Target, a TerB family tellurite resistance protein from Arcobacteraceae: MLLMKLEAKEKFCFLRLAHYLARIDSDYGEKEHEIIEEYCIEMGIENEEIFDFDDFNLQDTLKCFKSTKSKKIVMLELMILIHADDSFDFKEKELIEDINTTFGFTKKHMNYFSQWGKAVASLYEQGKLLIGEDFN

Starting antibody Fv: VH: EVQLVESGGGLVQPGGSLRLSCSASGFRLKNFNMHWVRQVPGKGLVWISFTSHLINYTAYADSVRGRFIISRDNAKNTLYLEMNNLRGEDTAVYYCARRNKNIDDWGQGTLVTVSS VL: DIQLTQSPDSLAVSLGERATINCKSSQSDDDWLDNSNYLNWYQQRPGQPPRLLIHWANNRASGVPDRFSGSGFGTDFTLTITSLQAEDVAIYYCQQPRLYSNTFGQGTKLEIK

A model of the two together, with the target as the first chain:
Amino acid sequence: MLLMKLEAKEKFCFLRLAHYLARIDSDYGEKEHEIIEEYCIEMGIENEEIFDFDDFNLQDTLKCFKSTKSKKIVMLELMILIHADDSFDFKEKELIEDINTTFGFTKKHMNYFSQWGKAVASLYEQGKLLIGEDFN
Amino acid sequence: EVQLVESGGGLVQPGGSLRLSCSASGFRLKNFNMHWVRQVPGKGLVWISFTSHLINYTAYADSVRGRFIISRDNAKNTLYLEMNNLRGEDTAVYYCARRNKNIDDWGQGTLVTVSS
Amino acid sequence: DIQLTQSPDSLAVSLGERATINCKSSQSDDDWLDNSNYLNWYQQRPGQPPRLLIHWANNRASGVPDRFSGSGFGTDFTLTITSLQAEDVAIYYCQQPRLYSNTFGQGTKLEIK
Repeated sequence: MLLMKLEAKEKFCFLRLAHYLARIDSDYGEKEHEIIEEYCIEMGIENEEIFDFDDFNLQDTLKCFKSTKSKKIVMLELMILIHADDSFDFKEKELIEDINTTFGFTKKHMNYFSQWGKAVASLYEQGKLLIGEDFN
Repeated sequence: EVQLVESGGGLVQPGGSLRLSCSASGFRLKNFNMHWVRQVPGKGLVWISFTSHLINYTAYADSVRGRFIISRDNAKNTLYLEMNNLRGEDTAVYYCARRNKNIDDWGQGTLVTVSS
Repeated sequence: DIQLTQSPDSLAVSLGERATINCKSSQSDDDWLDNSNYLNWYQQRPGQPPRLLIHWANNRASGVPDRFSGSGFGTDFTLTITSLQAEDVAIYYCQQPRLYSNTFGQGTKLEIK
């Protein structure tokens, strides 16, 4: 949704960050996979077929994002992934807090970003149900 | 098997310095957030310090900020707490602890006594 | 920093009976992830390091018997021990597990009456 506004280098850094978040606490689920595919389509880049979880460096990846606008876009779009899973997701929450230690957004901003991500994830899931074969 | 073994405690005079070590085994220190927590004998638990494994970030309780330095050596699989300008109120058992999802792996502790 | 106040400071309960320990936070946990219950309970038996008992208000840690349960939300949390056993003699601490701010309550000493 907002990822087209990222700089070219930032799009690749975001993709790596999204893959890491999707894998940190649970199996890489079908819902997360679909969202990451949509991210790639929006950004106009190829998805990573192989992601090396153990070779990921969060601090270096976060340095890609220079402007406050880019950092907001990253946080907003990651909130979609956070809310894609309906189970309690402790390690994903901690990762977002580590990211925000670097980005510096207030609790108020984080609440708005989370509310937005939840709404988008919910509408996406509703759309999937409406296009399902059993809808008729 | 996860084990944490603290060492380097002992008797020190007020104003002195001491370095605690926490030797980790059964896991790679580089993959986990680590904490120091202290307990005055007969009293409650007090969190002291934290170091992140993902970003270059450390945090300290107000009572020790500027005097204590947490650090890690991933090659030696060892966590450190450098304690400077020690005071009587720093007398406590010091625990090294690993955060997985929660702070749930603790060492046996090492006693630091700050006395004239 | 957040302050955690436990009540009572100590209690004595007969074997097989129910013990209730309360923890109150000085402020509500303003969390961006909806309705989180971020309060842990630790058990510390005499001469031992602390042991995680309950995480996130109501989830038992691995190996913790069913007689331990937690509840609560916002600023008010409760640890309940049913069918009290002799090995439950310990000091119990609540803890608010923020990534960088890890406040413990002052502790509640549980004894057998």

The site is mostly helical. Its charged residues, target K91, K93, E94, E97 and D98, lie among nonpolar ones such as L58, F88 and F90. Numbering is sequential along each chain. All structures and binding outcomes here are computed, and none has been tested experimentally.

## Round 1

For heavy L54F with light W56R, the model expects binding to fall sharply. Heavy L54 originally touches target L58, and light W56 lies against target F88 and F90. The variant has no reliable placement; extra bulk at the first position or charge at the second could be responsible.

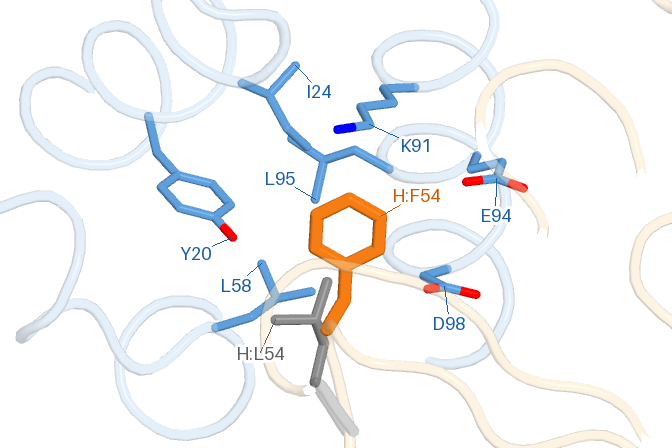
Heavy L54F near target L58 and L95, with the old side chain gray, the new one orange and target residues blue. Only one of the repeated predictions is pictured each time, with dashes for its possible hydrogen bonds; a bond that most other predictions lack is treated as absent in the text.

## Round 2

The variant combining heavy L54I/I55L/I103L and light Y38R is predicted to bind much less strongly, and its pose is uncertain. The heavy mutations only reshape aliphatic side chains. Light Y38R replaces a ring touching target F88 and K93 with a positive charge, which may repel that lysine, although no mutation is isolated.

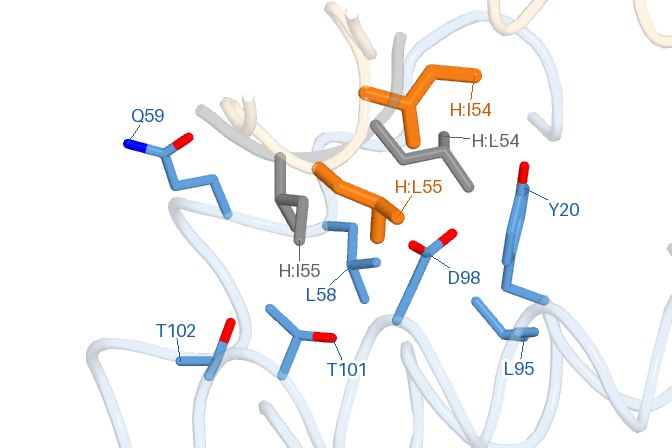
Heavy L54I/I55L laid onto the earlier pose, near target L58, Q59 and D98.

## Round 3

Under heavy I55N with light L33S/Y38M/R98W, predicted affinity moves steeply downward. Heavy I55 contacts target L58, D98 and T101, while light L33 and Y38 meet target K93. Asparagine and serine offer less nonpolar surface, a possible cost, but the new contacts cannot be established.

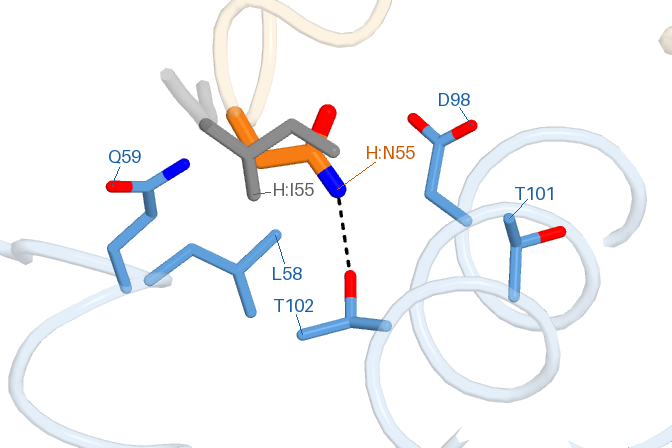
Heavy I55N near target L58, D98 and T101.

## Round 4

For heavy S52M/K101L, the model expects a large drop in binding. Heavy S52 grazes target D98, and heavy K101 rests against target K91. Both polar side chains become hydrophobic, which may suit this charged surface poorly; the model cannot settle on a pose.

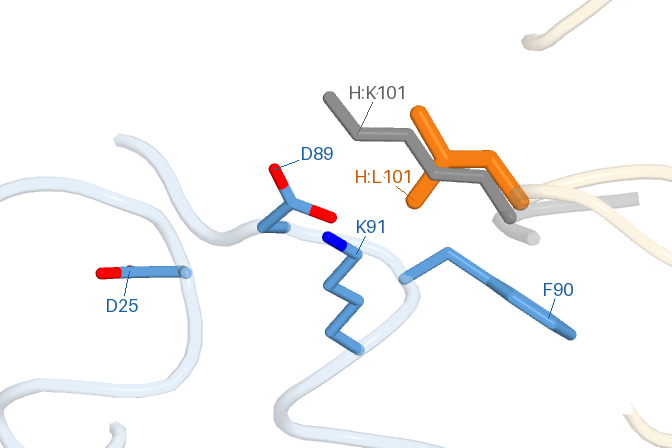
Heavy K101L near target D89, F90 and K91.

## Round 5

The heavy L54Y variant is expected to bind far less strongly. This mutation alone leaves the complex poorly defined. Together with round 1, it suggests that the space beside target L58 accommodates leucine more readily than an aromatic ring.

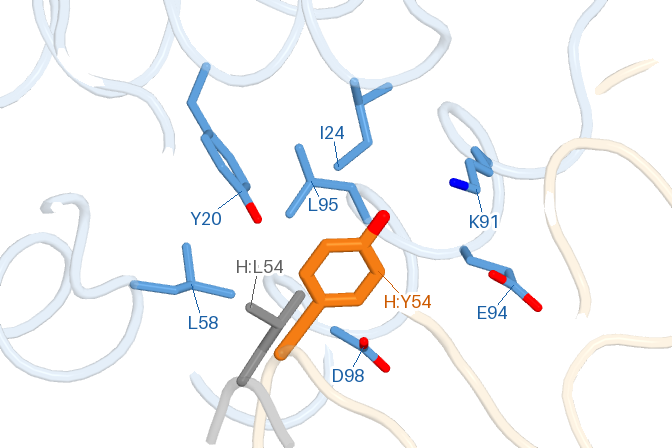
Heavy L54Y near target Y20, L58 and L95.

## Round 6

Under light L33I/D34A, modelled affinity declines sharply, with no dependable pose. Light L33 touches target K93, whereas light D34 has no consistent partner. These contacts do not explain so large a loss.

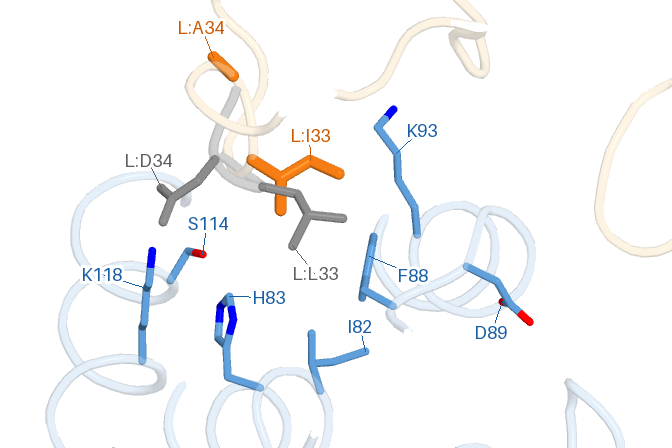
Light L33I/D34A near target I82, F88 and K93.

## Round 7

For heavy I55H/R99Y with light W32L/L99H, the model expects much weaker binding and cannot place the antibody reliably. The mutations remove heavy R99's salt bridge with target E94 and shrink light W32, which reaches target M79, K93, I96, E97, M110, N111 and S114. Leucine is unlikely to cover that area, though the polar histidines may also contribute.

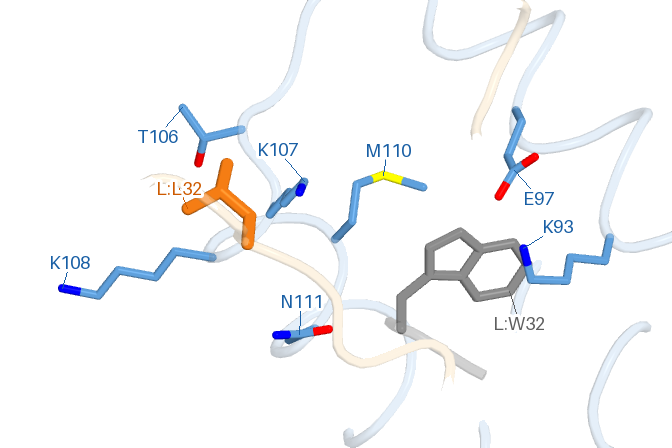
Light W32L laid onto the earlier pose, near target K93, E97 and M110.

## Round 8

The variant combining heavy Y57V/K101R and light L33K/Y38M is predicted to bind more strongly, and it replaces the starting Fv as the best design so far. Light K33 meets target I82, H83 and F88 instead of K93, and heavy position 101 shifts from target K91 to F90. Both long, positively charged side chains can lie along aromatic rings, which may help. Heavy V57 loses the tyrosine's contact with target T101, and light M38 only brushes target K93.

Elsewhere, light D29 gains a salt bridge with target K107 and heavy F32 reaches target K91. Heavy I55 leaves target L58, and backbone hydrogen bonds to target Q59 and N111 disappear. No single mutation can be credited.

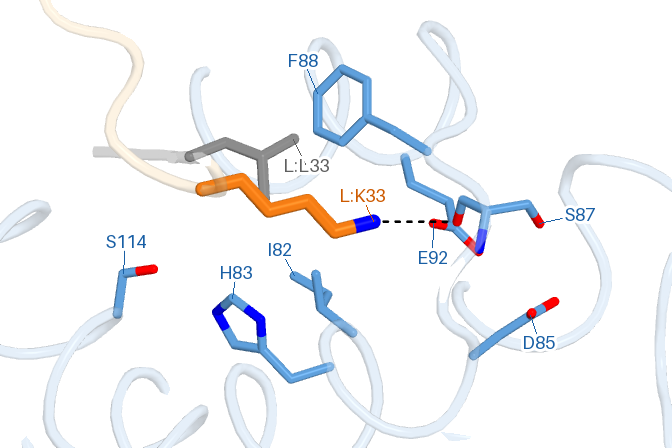
Light L33K near target I82, H83 and F88.

## Round 9

Under heavy F32D/N33Y/N100G with light L99H, predicted affinity falls far below that of the round 8 design. Heavy F32 and light L99 supply nonpolar contacts with target K91 and E97, respectively; the two asparagines touch only lightly. Polar replacements or glycine's flexibility could be costly, but the pose is too uncertain to tell.

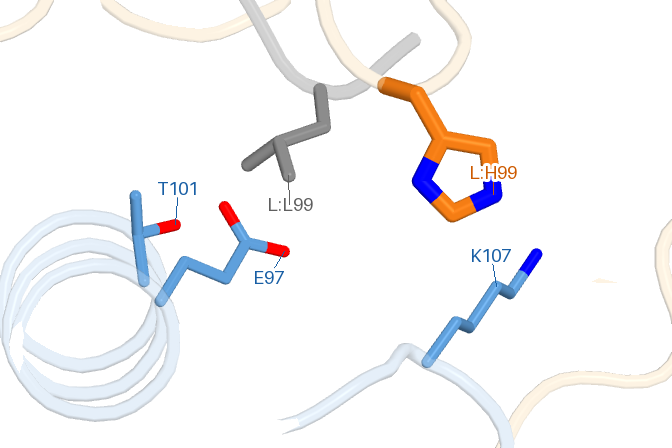
Light L99H laid onto the earlier pose, near target E97, T101 and K107.

## Round 10

For heavy I55V/R101Y, the model expects binding to weaken greatly and finds no convincing arrangement. Valine shortens the side chain touching target Q59 and D98, while tyrosine removes the positive charge beside target F90. Either could account for the loss.

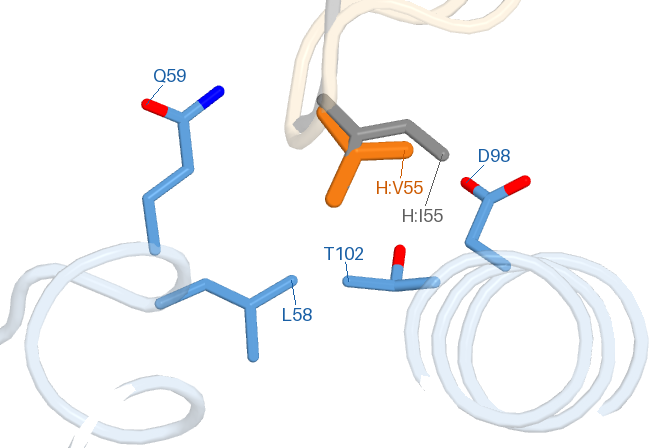
Heavy I55V near target L58, Q59 and D98.

## Round 11

The light Y100K variant is predicted to bind much less strongly, and its position on the target is unresolved. The tyrosine hydrogen-bonds to target D98 and T101 and lies against the latter. Lysine could pair with the aspartate, but apparently cannot replace a rigid ring carrying a hydroxyl.

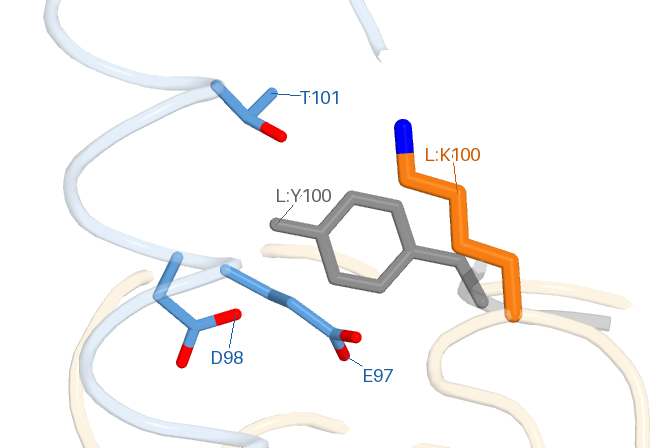
Light Y100K near target E97, D98 and T101.

## Round 12

Under heavy H53N, computed affinity drops steeply and no reliable pose emerges. The histidine makes only glancing contact with target E94, so its contacts leave the result unexplained.

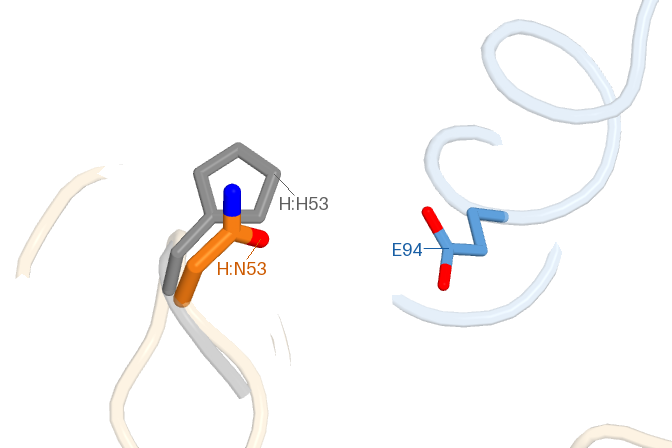
Heavy H53N near target E94.

## Round 13

For heavy I55L, the model expects binding to rise, making this the best design so far. Isoleucine touches target Q59 and D98; leucine keeps both and adds target L58, L62 and I99. Branching farther from the backbone plausibly lets it reach this hydrophobic patch. The same mutation appears in round 2, where different companions and a different background may mask its benefit.

Heavy S52 gains a hydrogen bond to target D98, heavy V57 contacts that residue, and light Y100 bonds to the backbone of target E97. Heavy F32 and L54 lose target K91 and L58, respectively.

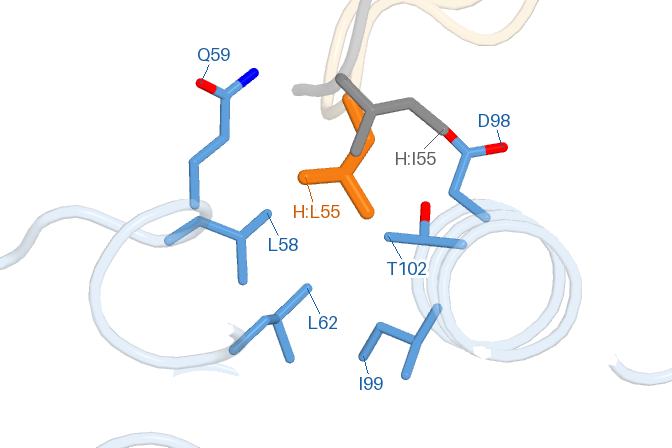
Heavy I55L near target L58, L62 and I99.

## Round 14

The variant combining heavy V57I and light S36P is expected to bind more strongly than the round 13 design, and both mutations are kept. Heavy I57 touches target D98 and T101, as valine does, while light position 36 has no stable contact in either form. Heavy L55 gains a backbone hydrogen bond to target D98, although light D31 sits near the like-charged target E97. Fuller packing or a stiffer loop could explain the gain.

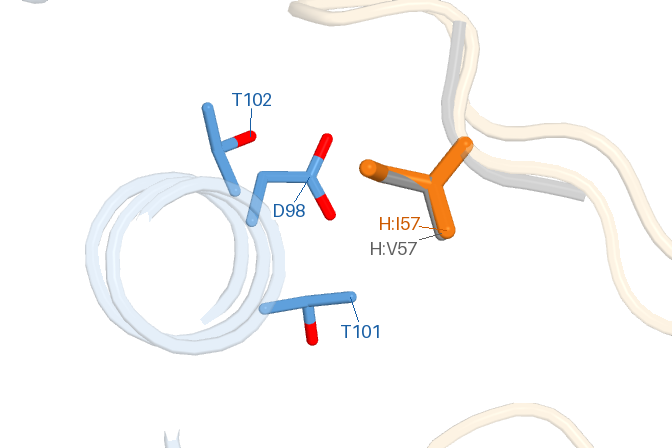
Heavy V57I near target D98, T101 and T102.

## Resulting design

The best design overall carries heavy I55L/Y57I/K101R and light L33K/S36P/Y38M. It has a confidently modelled interface and is predicted to bind far better than the starting Fv.

Final sequences: VH: EVQLVESGGGLVQPGGSLRLSCSASGFRLKNFNMHWVRQVPGKGLVWISFTSHLLNITAYADSVRGRFIISRDNAKNTLYLEMNNLRGEDTAVYYCARRNRNIDDWGQGTLVTVSS VL: DIQLTQSPDSLAVSLGERATINCKSSQSDDDWKDNPNMLNWYQQRPGQPPRLLIHWANNRASGVPDRFSGSGFGTDFTLTITSLQAEDVAIYYCQQPRLYSNTFGQGTKLEIK

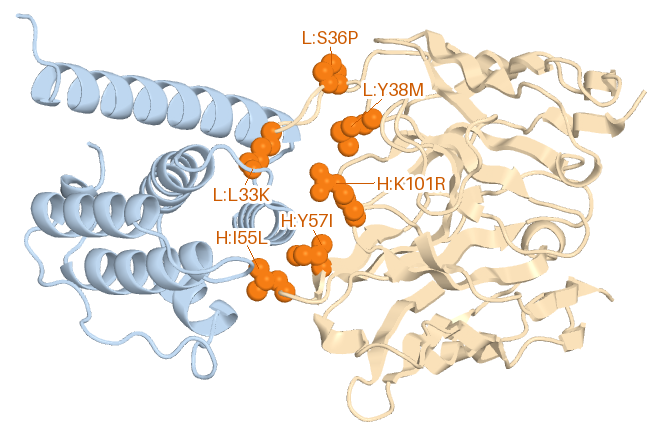
The final complex, with the target pale blue, the binder pale orange and side chains differing from the start as orange spheres.

The predictions favor leucines at heavy 54, against target I24 and L95, and heavy 55, against target L58, L62 and I99. Target D98 and T101 suit the hydrogen-bonding ring of light Y100, supported by heavy S52 and I57. Light W32 supplies the broadest contact, while acidic light D29 and D31 pair with target K107 and K93. Light W56 covers target F88, and heavy R99 and R101 meet target F90, though their individual contributions are untested.

The clearest mutations to avoid, by these predictions, are heavy L54Y, heavy H53N and light Y100K. Combinations that put smaller or polar residues at heavy 55, or shrink light W32, also fare poorly, with the cause less certain.